# Questions at the interface: designing a binder for Spith_2279

The target is nucleoid-associated protein Spith_2279 from Spirochaeta thermophila, and the binder is a 92-residue minibinder. Structures and changes in binding are all computed here, never measured.

Target sequence: MNPFDVLKQLQDLPERMQRIQETLTELRVTGSAGGGMVEVEVGGDFSVHRVKIDPEAVDPNDVALLEDLVKAALTNALGKLRTELVGKLQSGIFPPLLGGA

Starting binder: SRSEEIKEEMVRELISAFEAGSLVRAVLIVQSYYLRQEELRKKGVDPAEVLSSAREALREEVSKRGFSPKQKKIAKLAGYLIILYSVLADAQ

Computed backbone of the complex, before any changes:
């Protein structure tokens, strides 16, 4: 990498970092289980924005069912999020920051 | 543990970069831990776990400090960069 490319990468760094922050804070994925009886919305920074539980999923005599559905919905949401983030990295939306490796 | 020592070192280095108001130092520090991921794996340390746990610890440390708006912005950007590199490390 020539010196002018390195200098340009450093000069652009604040803008590139701001773009990453904006993309991650705007990214939302929804995971679900039980045909939509439990839904969880997770942001690009792994924050949880919303949880929806259908009353049909709530049985005081079968708490294990709800626990399984919540676990499945969270697993589904996190899997979708990882796929989205990997896809954005591979598509070049988040180009290498410094020095390319 | 080895993993905890590495996480604590990363947090100390990043706090110092935030104190200096240096986005460049913060980015280089985060990137260096990602680039060392094979070295970490040889020592039995999961790079994705170190990165994610450092982000959590860093958020707590920053909340305890009276950083300026500029310093807080740098810390927030570093946190998002850690997320991306932890995802990359975990994908390998």

## Where does the binder sit?

The target offers two helical stretches, L10 to T25 and R82 to L89, and two loops, G44 to F46 and F94 to A101. Much of this surface is greasy, with polar groups such as Q18, Q21 and R82 among the hydrophobic residues.

The binder meets it with two helices. On helix 2, L23, V24 and V27 face the target's first helix, while L28 and Q31 reach its final loop. On helix 4, K73, L77 and Y80 lie along the first helix, I83, L84, V87 and L88 cover other greasy patches, and D90 forms a salt bridge with R82. Each candidate below is compared with the working design, the best one so far.

## K73→R + L77→V

Is this binder improved by K73→R plus L77→V? In the starting design, binder K73 hydrogen-bonds to target Q18, and L77 packs against M17 and Q21.

Result: It appears not; predicted binding worsens, and the starting design remains the working design. The model gives no trustworthy placement for either new side chain. Valine is smaller than leucine, so weaker packing at 77 is a plausible cause, though the pair is not separated.

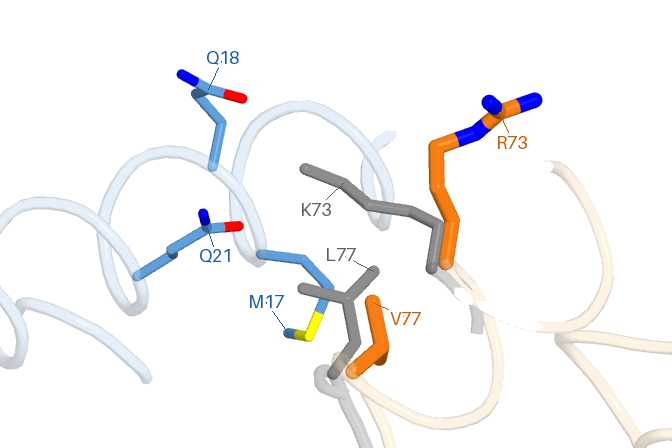
Binder substitutions L77→V and K73→R near target M17, Q18 and Q21, with the old side chains gray, the new ones orange and the target's residues blue. Throughout, dashed lines are the polar contacts of just the one model drawn; the description keeps to bonds found in a majority of the models.

## L28→V + Q31→L

Relative to the working design, would L28→V plus Q31→L be expected to raise or lower binding? Both binder residues pack on target L98, and Q31 also hydrogen-bonds to its backbone.

Result: Lower it, most likely; the candidate is set aside. Its interface cannot be placed with confidence. Leucine's side chain cannot hydrogen-bond as glutamine's does, which may contribute.

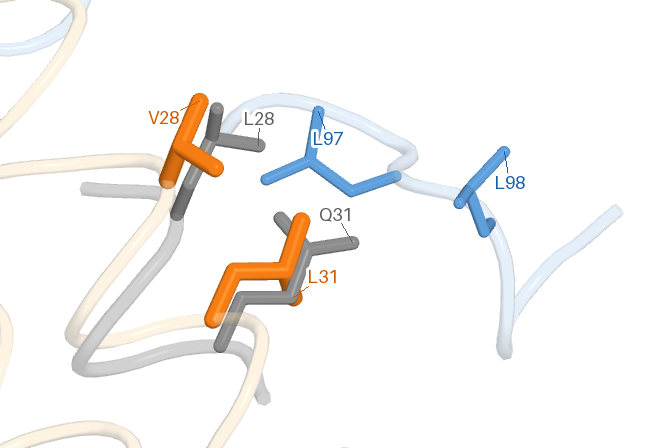
Binder substitutions Q31→L and L28→V near target L97 and L98.

## K76→G + Y80→I

Is the K76→G plus Y80→I candidate worth synthesizing if the goal is tighter predicted binding? Binder K76 only grazes target Q21, whereas Y80 packs on Q21, L24, T25 and D45.

Result: Probably not; predicted binding looks unchanged, so the working design stays. I80 keeps Q21 and L24 but gives up T25 and D45, and G76 makes no lasting contact. Isoleucine is still hydrophobic, which may preserve enough of the packing.

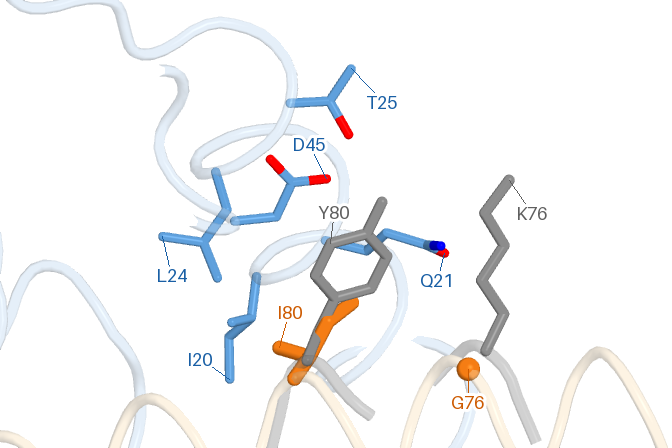
Binder substitutions Y80→I and K76→G near target I20, Q21, L24, T25 and D45.

## L28→K + Q31→M + L88→K + D90→E

Is this four-substitution candidate predicted to bind the target more strongly? Binder L28 and Q31 pack on target L98, with Q31 also bonded to its backbone; L88 packs on L89, and D90 pairs with R82.

Result: No, its predicted binding appears comparable, and nothing is carried forward. M31 packs on L97 instead, K28 loses steady contact, and K88 sits only lightly against L89 and A101. E90 keeps the salt bridge, as expected from its matching negative charge, and the binder's V87 gains packing on target L89.

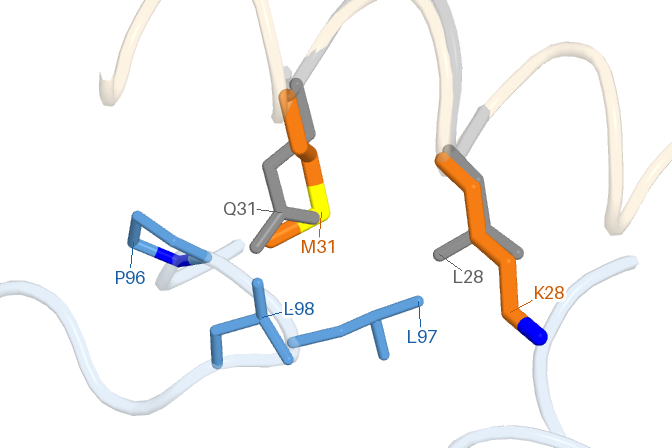
Binder substitutions Q31→M and L28→K near target P96, L97 and L98.

## K73→E + Y80→S

Is the binder improved by K73→E plus Y80→S? The lysine hydrogen-bonds to target Q18, and the tyrosine packs on Q21, L24, T25 and D45.

Result: It appears not; the prediction shows no real change, and the working design is kept. E73 has only a glancing contact with Q18, and S80 retains Q21 alone. Nearby, binder I83 gains target L24, while L84 trades I20 and L24 for L89. These shifts may offset the smaller serine.

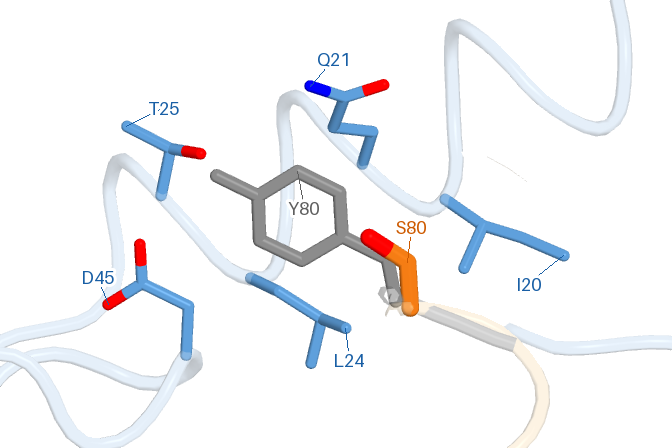
Binder substitution Y80→S near target I20, Q21, L24, T25 and D45.

## L77→I + L88→F

Relative to the working design, would L77→I plus L88→F be expected to raise or lower binding? Binder L77 packs on target M17 and Q21; L88 packs on L89.

Result: Lower it, most likely, so the earlier residues remain. Neither new side chain has a reliable modelled position. Both replacements are hydrophobic, and the contacts do not explain the loss.

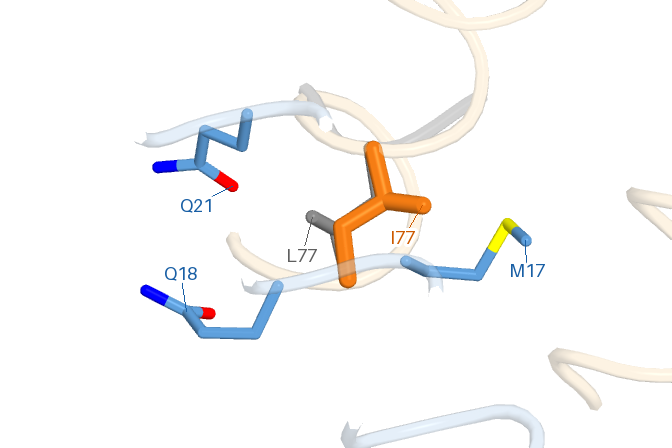
Binder substitution L77→I near target M17, Q18 and Q21.

## K73→R + L88→Y

Is the K73→R plus L88→Y candidate worth synthesizing for tighter predicted binding? Again, binder K73 hydrogen-bonds to target Q18, and L88 packs on L89.

Result: Probably not; computed binding is about the same, and the working design does not change. R73 holds no steady contact, while Y88 keeps L89 and adds F94. The larger aromatic ring plausibly explains the added contact, but it brings no predicted gain overall.

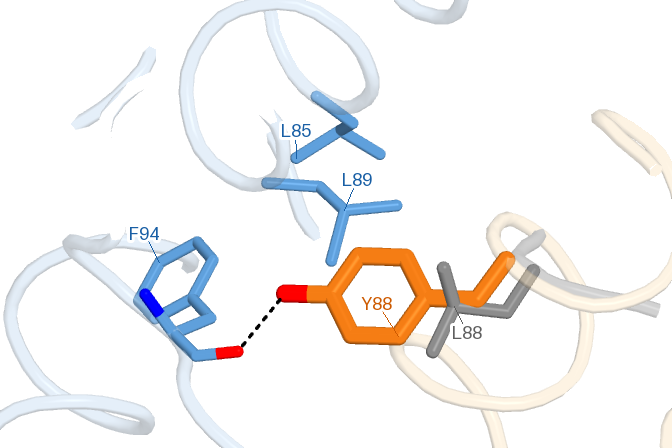
Binder substitution L88→Y near target L85, L89 and F94.

## L28→D + Y80→S

Is the L28→D plus Y80→S candidate predicted to bind the target more strongly? Binder L28 packs on target L98, and Y80 covers Q21, L24, T25 and D45.

Result: No, its predicted binding appears comparable; the working design carries on unaltered. D28 makes only slight contact with L98, and S80 keeps just Q21. Binder L84 adds packing on target L89, which may partly compensate for two smaller, more polar side chains.

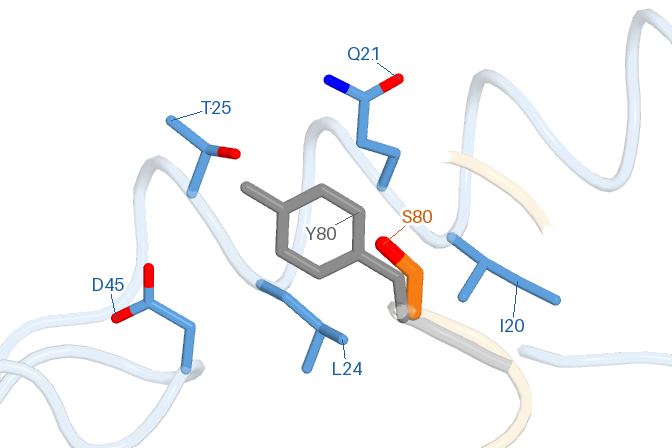
Binder substitution Y80→S, here modelled alongside L28→D, near target I20, Q21, L24, T25 and D45.

## I83→Y + L84→V

Is the binder improved by I83→Y plus L84→V? Binder I83 packs on target D45 and F46, and L84 on I20, L24 and F94.

Result: It appears not; binding is predicted to worsen, and both substitutions are dropped. The new interface has no dependable model, so the contacts cannot show which change matters.

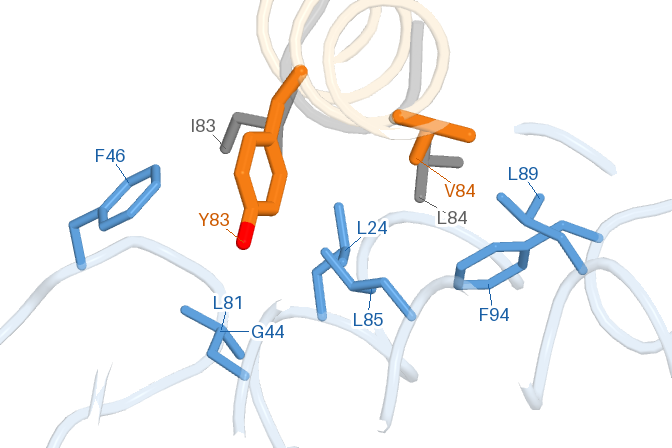
Binder substitutions L84→V and I83→Y near target L24, G44, F46, L81, L85, L89 and F94.

## Q31→E + L84→G

Relative to the working design, would Q31→E plus L84→G be expected to raise or lower binding? Binder Q31 packs on target L98 and hydrogen-bonds to its backbone; L84 packs on I20, L24 and F94.

Result: Raise it, most likely, and both substitutions enter the working design. E31 packs on P96 and hydrogen-bonds to the backbone of L97. G84 has only faint contact with L24 and L89, but binder L28, I83 and V87 gain packing on target L97, L24 and L89, respectively. Glutamate's retained ability to hydrogen-bond may help, though the pair is untested separately.

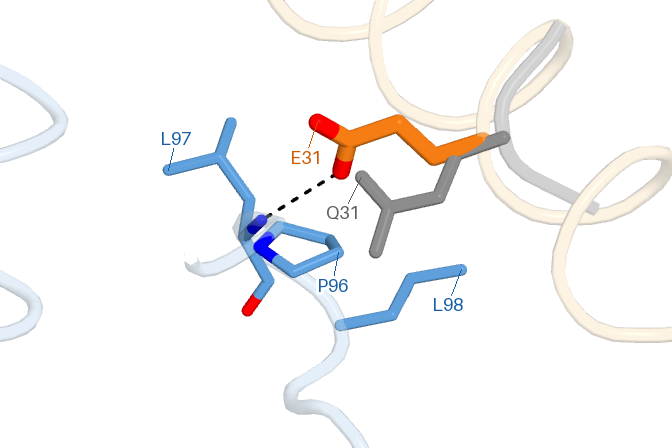
Binder substitution Q31→E near target P96, L97 and L98.

## L28→D + L77→S + Y80→S + L88→I

Is this candidate worth synthesizing if the goal is tighter predicted binding? In the updated design, binder L28 packs on target L97 and L98, L77 on M17 and Q21, Y80 on Q21, L24, T25 and D45, and L88 on L89, Q90 and F94.

Result: No, its binding is predicted to be worse, and the working design is retained. S77 still touches M17 and hydrogen-bonds to Q21, S80 keeps only Q21, D28 barely reaches L98, and I88 loses Q90. Swapping several greasy side chains for small or charged ones likely weakens the packing, but no single change can be blamed.

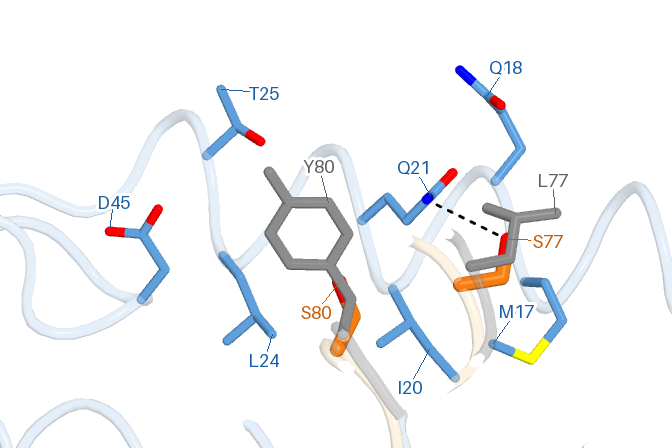
Binder substitutions Y80→S and L77→S near target M17, Q18, I20, Q21, L24, T25 and D45.

## K76→M + L77→E + Y80→L + Y85→Q

Is this candidate predicted to bind the target more strongly? Binder K76 brushes target Q21, L77 packs on M17 and Q21, Y80 on Q21, L24, T25 and D45, and Y85 on F94.

Result: No, its predicted binding is far weaker, and none of the four is kept. No new contact can be assigned confidently. A charged glutamate is a poor match for greasy M17, which may contribute.

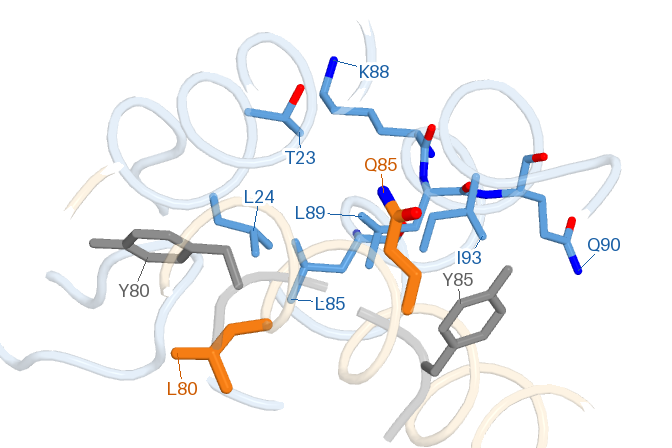
Binder substitutions Y80→L and Y85→Q, with the variant laid onto the earlier design's pose, near target T23, L24, L85, K88, L89, Q90 and I93.

## L77→W + D90→E

Is the binder improved by L77→W plus D90→E? Binder L77 packs on target M17 and Q21. D90 makes a salt bridge with R82, and its backbone also hydrogen-bonds to that residue.

Result: It appears so; predicted binding improves, and both substitutions are carried forward. W77 packs on P14, M17, Q18 and Q21 and hydrogen-bonds to Q21. E90 retains the salt bridge but not the backbone bond, and binder V27 loses target M17. Tryptophan's larger aromatic surface is a likely contributor.

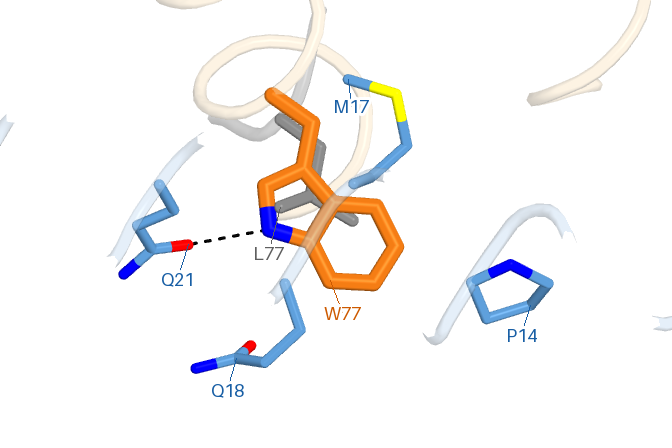
Binder substitution L77→W near target P14, M17, Q18 and Q21.

## K76→R + W77→Y + I83→L + Y85→R

Relative to the working design, would these four substitutions be expected to raise or lower binding? Binder K76 grazes target Q21; W77 packs on P14, M17, Q18 and Q21 and hydrogen-bonds to Q21. I83 packs on L24, D45 and F46, and Y85 on F94.

Result: Lower it, most likely, so W77 and its neighbors stay. Y77 keeps M17 and Q18, with a hydrogen bond to Q18, but loses P14 and Q21. L83 preserves its contacts, while R76 and R85 add hydrogen bonds to Q21 and to the backbone of F94 and P95. Tyrosine's smaller surface may cost more than those bonds return.

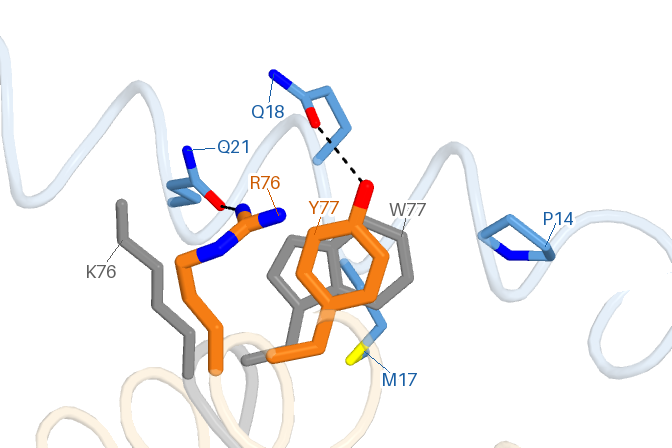
Binder substitutions W77→Y and K76→R near target P14, M17, Q18 and Q21.

## Q37→L + K72→R + G84→L + L88→K

Is this candidate worth synthesizing if the goal is tighter predicted binding? Binder Q37 and K72 have no steady target contact. G84 lightly touches target L89 and F94, while L88 packs on L89, Q90 and F94.

Result: Yes, likely worth it; stronger binding is predicted, and all four join the working design. L84 packs on I20, L89 and F94, and K88 hydrogen-bonds to the backbone of A101. Binder E31, Y34 and L35 also gain A101, though L81 and Y85 lose F94. L37 and R72 still touch nothing steadily. Restored hydrophobic bulk at 84 plausibly helps, but its share is not isolated.

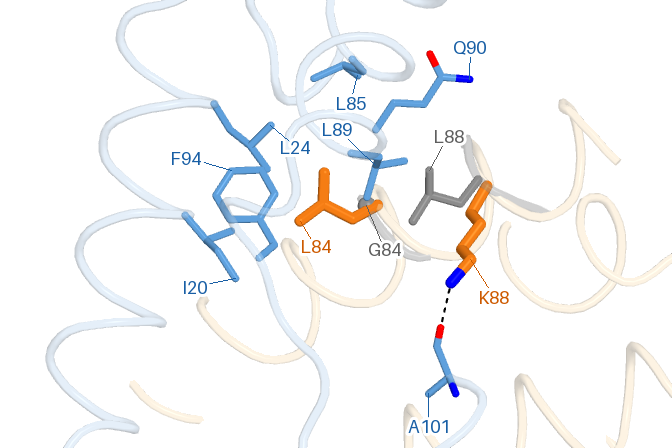
Binder substitutions G84→L and L88→K near target I20, L24, L85, L89, Q90, F94 and A101.

## L35→M + W77→N + I83→L + K88→W

Is this candidate predicted to bind the target more strongly? Binder L35 packs on target L98, G100 and A101, and W77 on P14, M17, Q18 and Q21, with a hydrogen bond to Q21. I83 packs on D45 and F46, and K88 bonds to the backbone of A101.

Result: No, its predicted binding is weaker, and the working design is unchanged. N77 keeps only M17, M35 has no steady contact, and L83 holds D45 and F46. W88 finds P3, F4, L89 and Q90, but binder V27 and L28 lose their loop packing. Asparagine's small, polar side chain may be one cause.

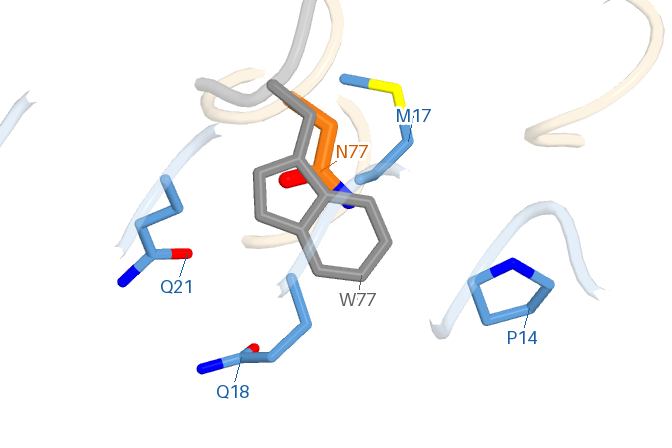
Binder substitution W77→N near target P14, M17, Q18 and Q21.

## E31→I + W77→H

Is the binder improved by E31→I plus W77→H? Binder E31 packs on target P96, L97, L98 and A101 and hydrogen-bonds to the backbone of L97 and L98. W77 packs on P14, M17, Q18 and Q21 and bonds to Q21.

Result: It appears not; binding is predicted to worsen greatly, and E31 and W77 are kept. I31 retains only L98, and H77 only M17 and Q21. Isoleucine cannot replace glutamate's side-chain hydrogen bonds, and histidine is smaller than tryptophan; either loss may matter.

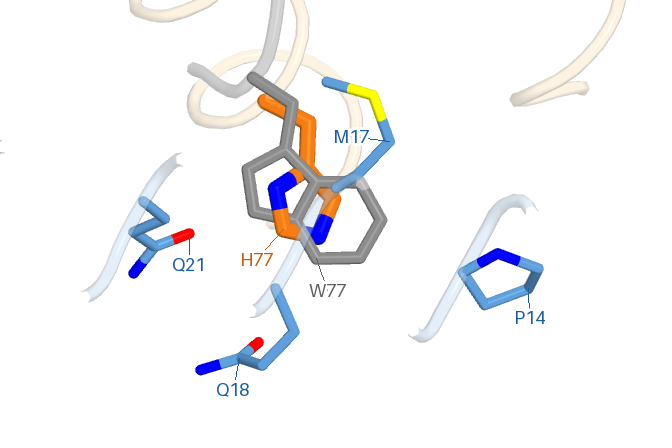
Binder substitution W77→H near target P14, M17, Q18 and Q21.

## K43→G + S68→T

Relative to the working design, would K43→G plus S68→T be expected to raise or lower binding? Both binder residues lie in loops without steady target contact.

Result: Neither; it would likely leave binding unchanged, and the substitutions are not adopted. G43 and T68 also make no steady contact, which fits the flat prediction.

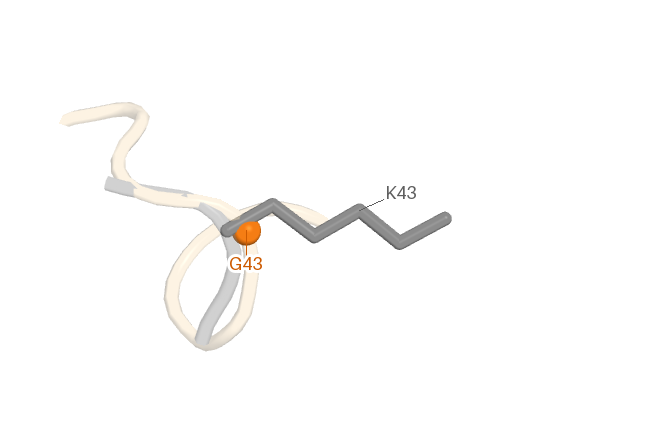
Binder substitution K43→G, with no target residue close enough to be drawn.

## Which design stands at the end?

The overall best is the working design that gained L84 and K88. Against the start it carries Q31→E, Q37→L, K72→R, L77→W, L88→K and D90→E, and its predicted binding is far better.

Final binder: SRSEEIKEEMVRELISAFEAGSLVRAVLIVESYYLRLEELRKKGVDPAEVLSSAREALREEVSKRGFSPKQRKIAKWAGYLIILYSVKAEAQ

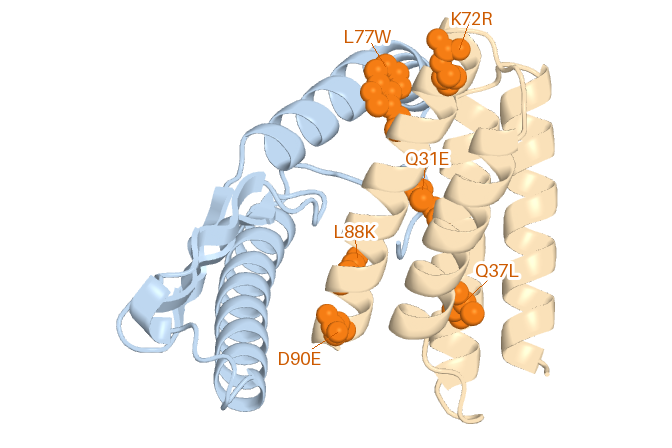
The whole final complex, with the target pale blue, the binder pale orange and the side chains that differ from the start shown as orange spheres.

## What does this target want from a binder?

The predictions favor a large aromatic side chain at binder position 77, against target P14, M17, Q18 and Q21. Tryptophan is in the best design; valine, isoleucine, serine, glutamate, tyrosine, asparagine and histidine all appear in candidates with weaker predicted binding, though always with other changes.

At position 31, they favor glutamate, which can pack on the target's final loop and hydrogen-bond to its backbone. Leucine and isoleucine accompany predicted losses, while methionine appears in a neutral combination, so the polar group is helpful rather than proven essential.

Helix 2 should keep L23, V24, V27, L28 and L35 as greasy contacts, although charged residues at 28 are sometimes tolerated. On helix 4, I83 and L84 suit the hydrophobic patches. Glycine at 84 also appears in an improved pair, so leucine's benefit there is uncertain.

Position 88 accepts lysine, which can reach the backbone of A101; bulky phenylalanine and tryptophan occur only in candidates predicted to be weaker, though tyrosine appears in a neutral one. An acidic residue at 90 keeps the salt bridge with R82. Y80 makes broad contacts, yet serine or isoleucine can leave predicted binding unchanged.

The main things to avoid are shrinking or charging position 77, giving up polarity at 31 without compensation, and assuming that every added hydrogen bond helps. Changes far from the interface, such as those at 43 and 68, offer little predicted leverage.